# Nanobody mutations against a Leptospira GNAT acetyltransferase domain

The target is an acetyltransferase (GNAT) domain protein from Leptospira.

Target sequence: MEEFVLIKAKIDFIKEVYDLSNSREVRENSLNPSEIPWDVHVEWYNSKIKAAPENLFLIITDVNGEFLGQVRFQAANSEEAVISISLSKTARGRSLASKILEAACKLYAAENLEKRTILAQISKDNIPSIKSFSRAAFIYDSDFELDKKQYILMKKVI

Starting nanobody, numbered sequentially along the chain: QVQLVESGGGPVEAGGSLRLSCAASGRTFSNYNYAWFRQAPGKEREFLSVLLASDGGTSIADSVKGRFTMSRDPAKITVYLQMNGLKPEDTAVYYCAAANGVPLGGYPKASDFDDWGQGTQVTVSS

Co-folded model of the target and the binder:
Amino acid sequence: MEEFVLIKAKIDFIKEVYDLSNSREVRENSLNPSEIPWDVHVEWYNSKIKAAPENLFLIITDVNGEFLGQVRFQAANSEEAVISISLSKTARGRSLASKILEAACKLYAAENLEKRTILAQISKDNIPSIKSFSRAAFIYDSDFELDKKQYILMKKVI
Amino acid sequence: QVQLVESGGGPVEAGGSLRLSCAASGRTFSNYNYAWFRQAPGKEREFLSVLLASDGGTSIADSVKGRFTMSRDPAKITVYLQMNGLKPEDTAVYYCAAANGVPLGGYPKASDFDDWGQGTQVTVSS
């Protein structure tokens, strides 16, 4: 039996994505750590669900439809896209992240035939995330520093 | 490849206010980072504010926090810079810029942005 389901985002999960976006963990790691107002989120979400296939926005649920998180792709150029993933608290620690990443990348590749590489930008001290991406066949590429914080770039060929 | 047109600049007295507009044409509004920069004579472009594609939030440079605010109208595909308490040192050409919506992890730099408007002059007299 499948442990999760990937669905293209629609209005149904707007509240759950709002709550996840405003969680402490997400805000503290954002360029803007301030809470996102509801009206700002609504306009952003409605625009995001209309995005082209190269900017794929997926909701993750369990088999019963319970929200587990979201995964998004943002095209960087004709051949590369940046992936980001956020999981709800109930989804963490279940070894789901690597399986979700693999499934999401496979779906993205099938819908974006000209893309060759998926990029992940991960805080260097986020060891659990680095391991999850590694298990999903992302390979270390380089280190970089942004605003005195250390990051790694990992790549997956698709 | 977003076309950007700034407006709303002009002369203003110290202590006054202006609202700059940047009309965008192109792709879906939520897929771009939009920013305001300014360039005083003989200086490099200075970051002022950014609207983030990642979550729709904004970030404001410390040098203008409390005086400047950034906002948007997605229906018109327009971003705004509200400037209050203007000082002679705010005199500059103000630029709107856009980049595709990949996450920004740190302090925005001019090199992070691909598309630029022509600029609008703001002149603050004492």
């Amino acid at each position: 039996m499948e442990e999760f389901v990937l669905i293209k985002a629609k209005i149904d999960f707007i509240k759950e994505v709002y709550d996840l976006s405003n969680s402490r963990e997400v805000r503290e790691n954002s360029l803007n750590p301030s809470e996102i107002p509801w009206d700002v989120h609504v306009e952003w979400y409605n625009s995001k669900i209309k995005a082209a296939p190269e900017n794929l926005f997926l909701i993750i649920t369990d088999v019963n439809g319970e929200f587990l998180g979201q995964v998004r792709f943002q095209a960087a150029n004709s051949e590369e896209a940046v992936i980001s993933i956020s999981l709800s608290k109930t989804a963490r620690g279940r070894s789901l992240a690597s399986k979700i990443l693999e499934a999401a990348c496979k779906l993205y590749a099938a819908e974006n035939l000209e893309k060759r590489t998926i990029l992940a930008q991960i805080s260097k001290d986020n060891i659990p995330s680095i391991k999850s991406f590694s298990r999903a066949a992302f390979i270390y590429d380089s280190d970089f520093e942004l605003d005195k914080k250390q990051y790694i770039l990992m790549k997956k060929v698709i | 490849q977003v076309q950007l047109v700034e407006s709303g600049g002009g002369p203003v007295e110290a202590g006054g206010s202006l609202r700059l507009s940047c009309a965008a044409s192109g792709r879906t509004f939520s897929n771009y980072n939009y920013a305001w920069f300014r360039q005083a004579p003989g200086k490099e472009r200075e970051f002022l504010s950014v609207l983030l594609a990642s979550d729709g939030g904004t970030s404001i440079a410390d040098s203008v926090k409390g005086r400047f605010t950034m906002s948007r109208d997605p229906a018109k595909i327009t971003v705004y810079l509200q400037m209050n308490g203007l000082k002679p040192e705010d005199t500059a050409v103000y630029y709107c810029a856009a980049a595709n919506g990949v996450p920004l992890g740190g302090y925005p730099k001019a090199s992070d942005f691909d598309d630029w408007g022509q600029g609008t002059q703001v002149t603050v007299s004492s």

All structures here are computer models, and the effects on binding are predicted from their interfaces, not measured.

## Trial 1: G56Y and N100Q

Binder G56, in CDR2, only grazes V40 and W44 on a target helix, while N100, in CDR3, hydrogen-bonds to the backbone of target A76. They become tyrosine and glutamine.

Predicted affinity decreases sharply, and the starting design remains the current lead. The variant has no reliable modelled pose, so its contacts cannot be read. Tyrosine may be too bulky for the space beside the helix, or glutamine too long for the backbone hydrogen bond, but the pair does not show which mutation is responsible.

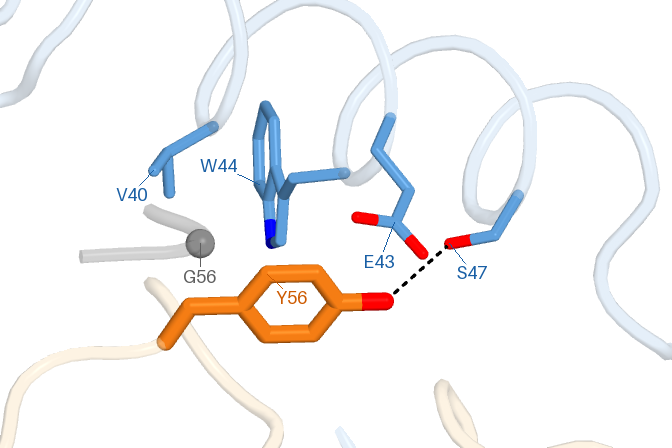
G56Y near target V40, E43, W44 and S47, with the old residue in gray, the new side chain in orange and the target's residues in blue. Dashes in these pictures mark polar contacts in a single prediction; the text counts only contacts that most of the models share.

## Trial 2: G105L

Binder G105, in CDR3, has no side chain and makes only marginal contact with target L146 and Y151.

The mutation brings a large increase in predicted affinity, and the variant becomes the current lead. L105 packs against Q121, F144, L146 and Y151, a largely hydrophobic patch on the target's strands. Nearby, the backbone of binder Y107 gains a hydrogen bond to target D147, while binder N31 loses its packing against target N55. Leucine probably helps by burying nonpolar surface that glycine leaves uncovered.

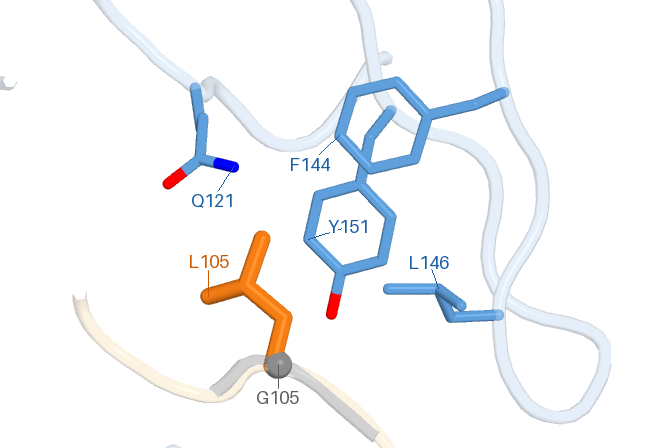
G105L with target Q121, F144, L146 and Y151.

## Trial 3: N31L

In the current lead, CDR1 residue N31 lies just within reach of target A51, N55 and Q74. Leucine is similar in size but nonpolar.

Predicted affinity is essentially unchanged, and the mutation is not kept. The new leucine does pack against target N55, but covering a polar loop residue probably offers little hydrophobic reward.

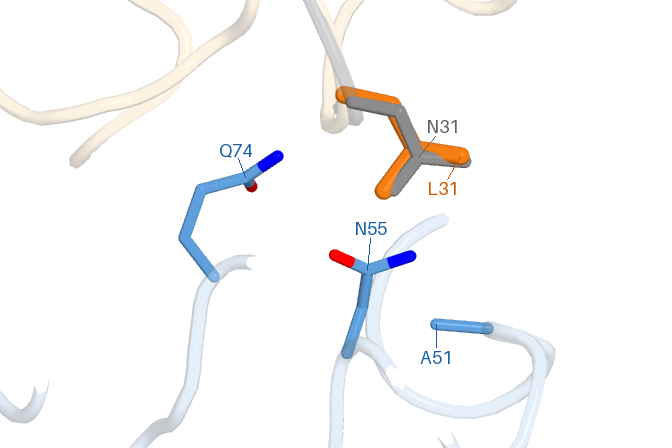
N31L with target A51, N55 and Q74.

## Trial 4: D55I

Binder D55, in CDR2, forms a salt bridge with target R27 and packs against target I36. Isoleucine replaces its carboxylate with a branched hydrocarbon.

A steep decrease in predicted affinity follows, so the current lead stands. The model cannot place this variant with confidence. Isoleucine might seem a good neighbor for I36, but it cannot pair with the arginine, and the lost salt bridge is a likely cause.

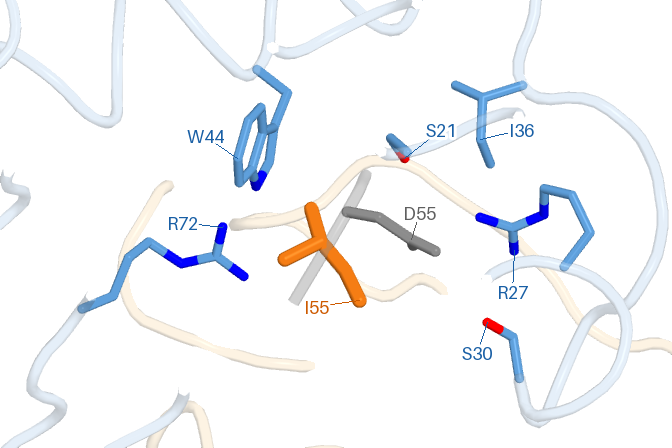
D55I, with the variant laid onto the earlier design's pose, among target S21, R27, S30, I36, W44 and R72.

## Trial 5: D55G

The same binder aspartate, with its contacts to target R27 and I36, now becomes glycine, which removes the side chain altogether.

Predicted affinity again decreases greatly, and D55 stays. No dependable pose emerges. Since a bulky replacement and a minimal one fare alike, crowding alone is an unlikely explanation. Both remove the negative charge, which points to the pairing with R27 as an anchor for CDR2.

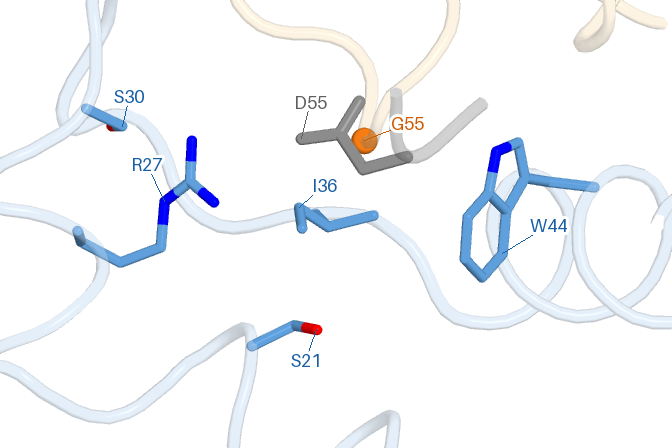
D55G among target S21, R27, S30, I36 and W44.

## Trial 6: G101H

Binder G101, in CDR3, makes only glancing contact with Q74 on a target strand. Histidine puts a polar ring at this position.

Compared with the current lead, predicted affinity decreases by a wide margin, and the glycine is retained. The variant's placement is too uncertain to interpret. There may be no room for a ring, or the loop may need a backbone shape that glycine adopts more easily. Light contact at a glycine evidently need not mean there is space to fill.

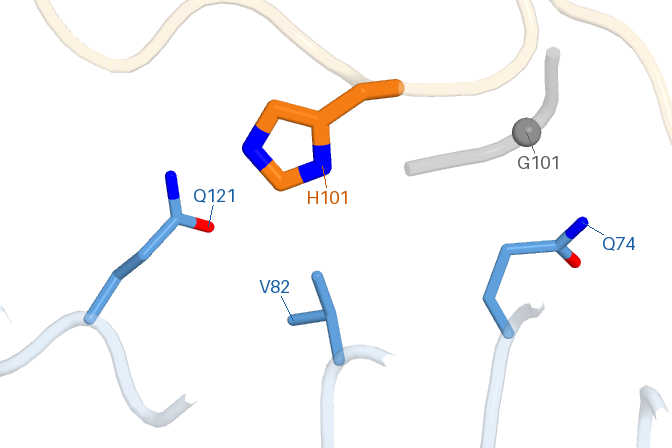
G101H, with the variant laid onto the earlier design's pose, near target Q74, V82 and Q121.

## Trial 7: L105R

Binder L105 rests against target Q121, F144, L146 and Y151. Arginine is longer and positively charged.

Predicted affinity decreases, and leucine is kept. R105 merely brushes target L146, and the backbone hydrogen bond from binder Y107 to target D147 disappears. Like the original glycine, arginine leaves the patch mostly uncovered, probably because its charged tip is better accommodated in water than against nonpolar side chains.

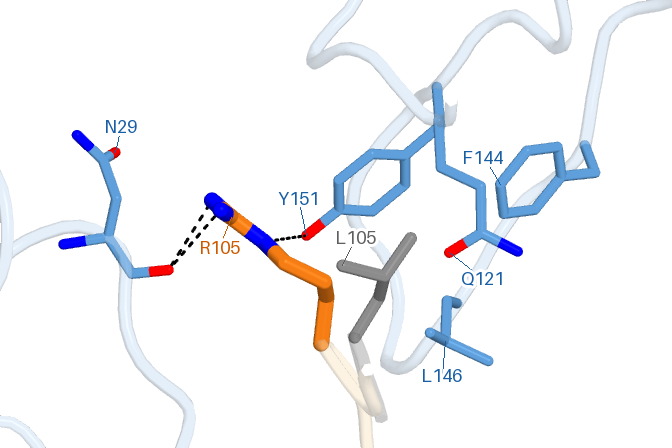
L105R with target N29, Q121, F144, L146 and Y151.

## Trial 8: S30Y and L104F

Binder S30, in CDR1, hydrogen-bonds to target S47, packs against S47 and K48, and reaches K48 through a backbone hydrogen bond. Binder L104, in CDR3, only skims target L31. Both become aromatic.

Together the mutations increase predicted affinity, making this variant the current lead. Y30 lies along the target helix, packing against E43, W44 and S47. It hydrogen-bonds to E43 in place of S47 and keeps the backbone bond to K48. Binder A53 also gains a backbone hydrogen bond to target K48, while F104 remains marginal to the interface.

Tyrosine plausibly suits the helix because it offers both a broad packing surface and a hydroxyl for the glutamate. The contacts point toward Y30, but the gain cannot be assigned to either mutation alone.

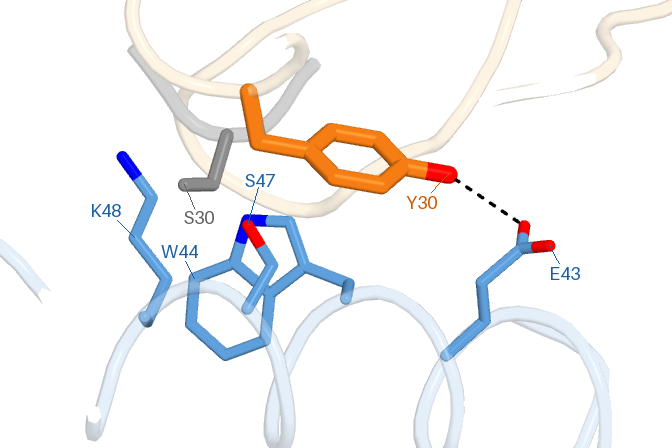
S30Y with target E43, W44, S47 and K48.

## Trial 9: N100K

Binder N100 packs against target A76 and hydrogen-bonds to its backbone. Lysine replaces the short amide with a long, charged side chain.

The result is a large decrease in predicted affinity, and the current lead is unchanged. K100 forms a salt bridge with target E54, and binder P103 gains packing against target V82, but the contacts with A76 are gone. A flexible, probably exposed ion pair seems a poor trade for a close fit to the target backbone. The earlier variant carrying N100Q is consistent with a need for asparagine's short reach, although it also carries G56Y.

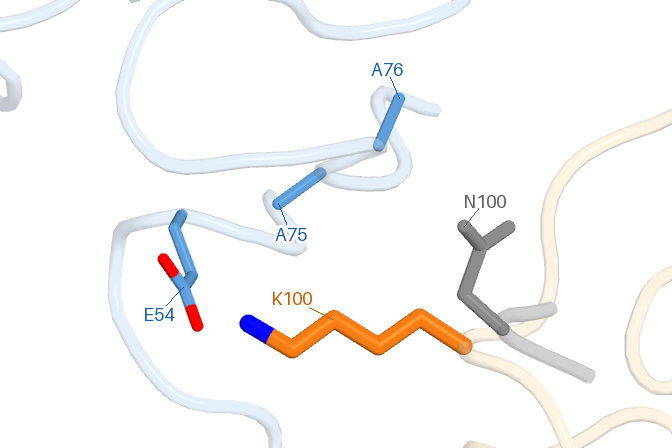
N100K with target E54, A75 and A76.

## Trial 10: Y30Q

Binder Y30 packs against target E43, W44 and S47, hydrogen-bonds to E43 and makes a backbone hydrogen bond to K48. Glutamine can still form hydrogen bonds but has no ring.

Predicted affinity decreases markedly, so tyrosine stays. Of those contacts, Q30 retains only the packing against S47, while binder N31 picks up packing against target N55. Glutamine seems to reproduce neither the compact fit of serine nor the broad coverage of tyrosine, both of which preserve the backbone bond to K48.

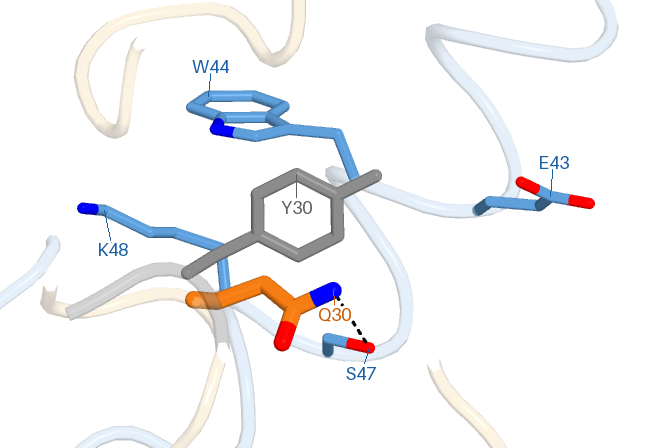
Y30Q with target E43, W44, S47 and K48.

## Trial 11: T28N and S54L

Binder T28, in CDR1, is in faint contact with target S47, and S54, in CDR2, makes a backbone hydrogen bond to target R72. They become asparagine and leucine.

With this pair, predicted affinity decreases heavily, and neither mutation is carried forward. The model finds no convincing binding pose. A leucine at position 54 could crowd the close approach to R72 and disturb the neighboring binder D55, but T28N may also contribute.

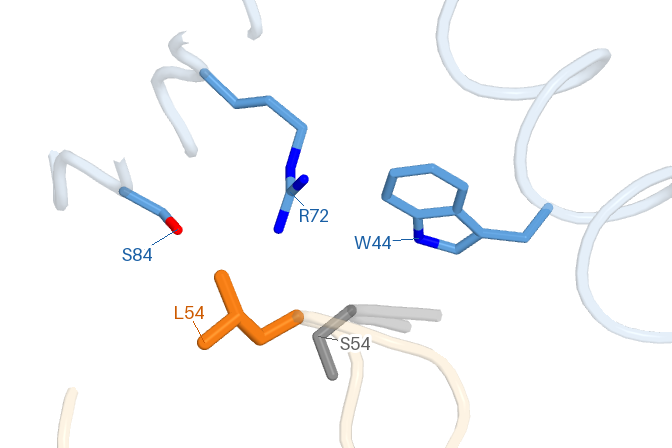
S54L near target W44, R72 and S84.

## Trial 12: A53G

Binder A53, in CDR2, makes backbone hydrogen bonds to target W44 and K48. Glycine removes only its methyl group.

Predicted affinity decreases drastically, and alanine remains in the current lead. The variant cannot be positioned reliably. Glycine could in principle make the same backbone bonds, so the listed chemistry alone does not explain the loss. The methyl may fill a small space or restrain the loop in the shape those bonds require.

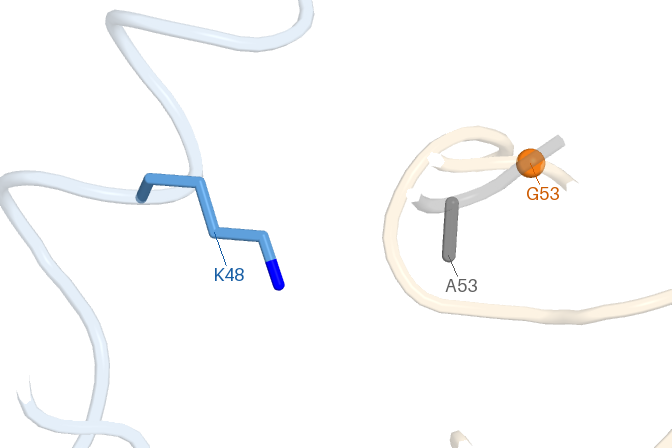
A53G beside target K48.

## Trial 13: L105T and G106S

Binder L105 covers target Q121, F144, L146 and Y151, while its CDR3 neighbor G106 lightly touches target L31, L146 and D147. Both become small residues bearing a hydroxyl.

There is no appreciable change in predicted affinity, and the current lead keeps L105 and G106. T105 packs only against target F144, and S106 grazes target E145 and L146. Binder Y107 loses its backbone hydrogen bond to target D147, but binder P103 gains packing against target V82 and a backbone hydrogen bond to target Q121. These gains may offset the reduced coverage of the patch, suggesting that CDR3 has more than one workable arrangement. The separate effects of the mutations are unknown.

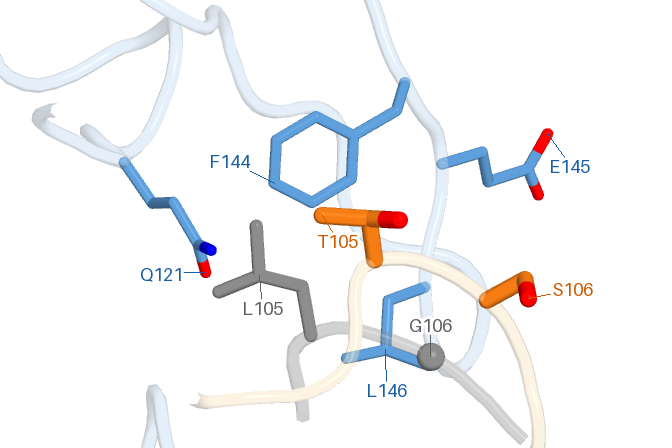
L105T and G106S, with the old binder laid onto the new pose, near target Q121, F144, E145 and L146.

## Trial 14: F104M

Binder F104 has only slight contact with L31 in a target loop. Methionine is also nonpolar, but slimmer and more flexible.

Predicted affinity increases, and the variant takes over as the current lead. M104 hardly engages target L31 either, so its own contacts do not explain the gain. The additions come from its CDR3 neighbors: N100 hydrogen-bonds to the backbone of target A75, V102 packs against target Q74, and P103 packs against target V82. Methionine may let the loop settle more closely onto the target's strands.

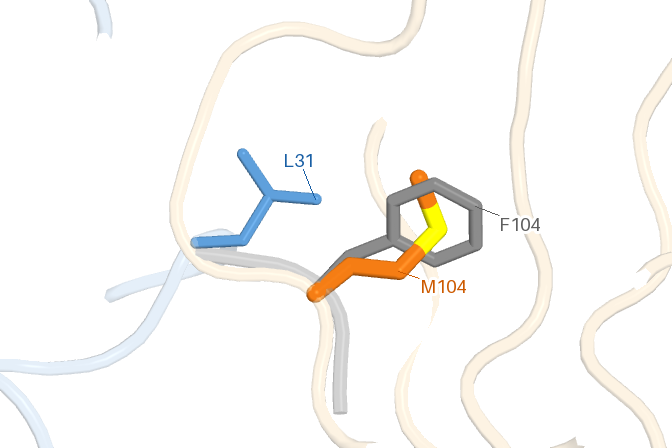
F104M beside target L31.

## Trial 15: G106D

Binder G106 sits at the fringe of target L31, L146 and D147. Aspartate adds a short, negatively charged side chain.

The decrease in predicted affinity is large, and glycine is retained. D106 packs against target L146 and D147 and hydrogen-bonds to the D147 backbone, but it also brings its charge close to that of D147. Hydrogen bonds are lost between binder N31 and target N55, binder N100 and target A75, and binder Y107 and target D147. Repulsion between the carboxylates probably shifts the interface and outweighs the new contacts. Serine, tolerated here alongside L105T, carries no such charge.

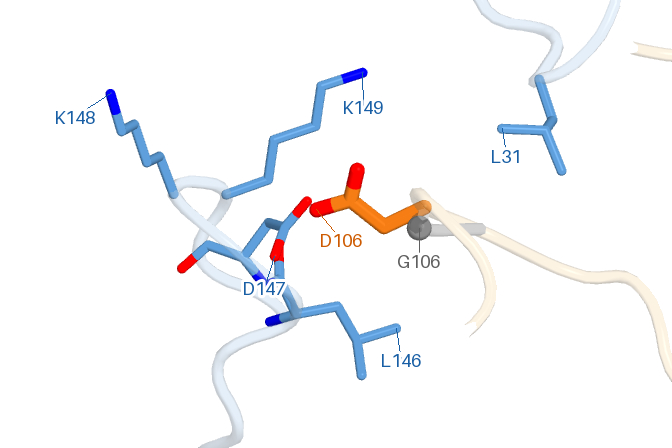
G106D with target L31, L146, D147, K148 and K149.

## The best design

The best design overall is the lead from trial 14, which differs from the start by S30Y, L104M and G105L. Its predicted affinity is far higher than that of the starting nanobody, and its interface is modelled with confidence.

Final sequence: QVQLVESGGGPVEAGGSLRLSCAASGRTFYNYNYAWFRQAPGKEREFLSVLLASDGGTSIADSVKGRFTMSRDPAKITVYLQMNGLKPEDTAVYYCAAANGVPMLGYPKASDFDDWGQGTQVTVSS

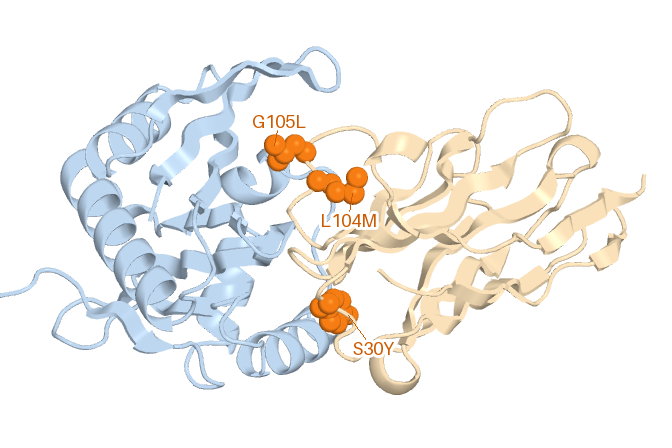
The whole final complex, with the target in pale blue, the binder in pale orange and the side chains that differ from the start as orange spheres.

## What this target wants from a binder

In CDR1, the predictions favor tyrosine at binder position 30, where a ring can lie against the target helix at E43, W44 and S47 and a hydroxyl can reach E43. Position 31 accepts asparagine or leucine about equally.

In CDR2, they favor aspartate at 55 to pair with target R27, and alanine at 53, whose backbone bonds to target W44. Binder S54 and T58 add backbone hydrogen bonds to target R72 and N32. Keeping positions 54 and 56 small looks prudent, although bulky residues there appear only in paired mutations.

In CDR3, they favor leucine at 105 to cover the patch around target F144, L146 and Y151, with threonine a comparable option when paired with S106. Asparagine at 100 suits the target backbone at A75 and A76, and the nonpolar V102 and P103 pack against target V82. Glycine is preferred to histidine at 101, and methionine to phenylalanine at 104, apparently for their effects on the loop's fit.

The predictions argue against removing the charge at binder position 55, and against glutamine at 30, glycine at 53, lysine at 100, arginine at 105, or an acidic residue at 106 beside target D147. They favor new contacts that leave the existing anchors in place.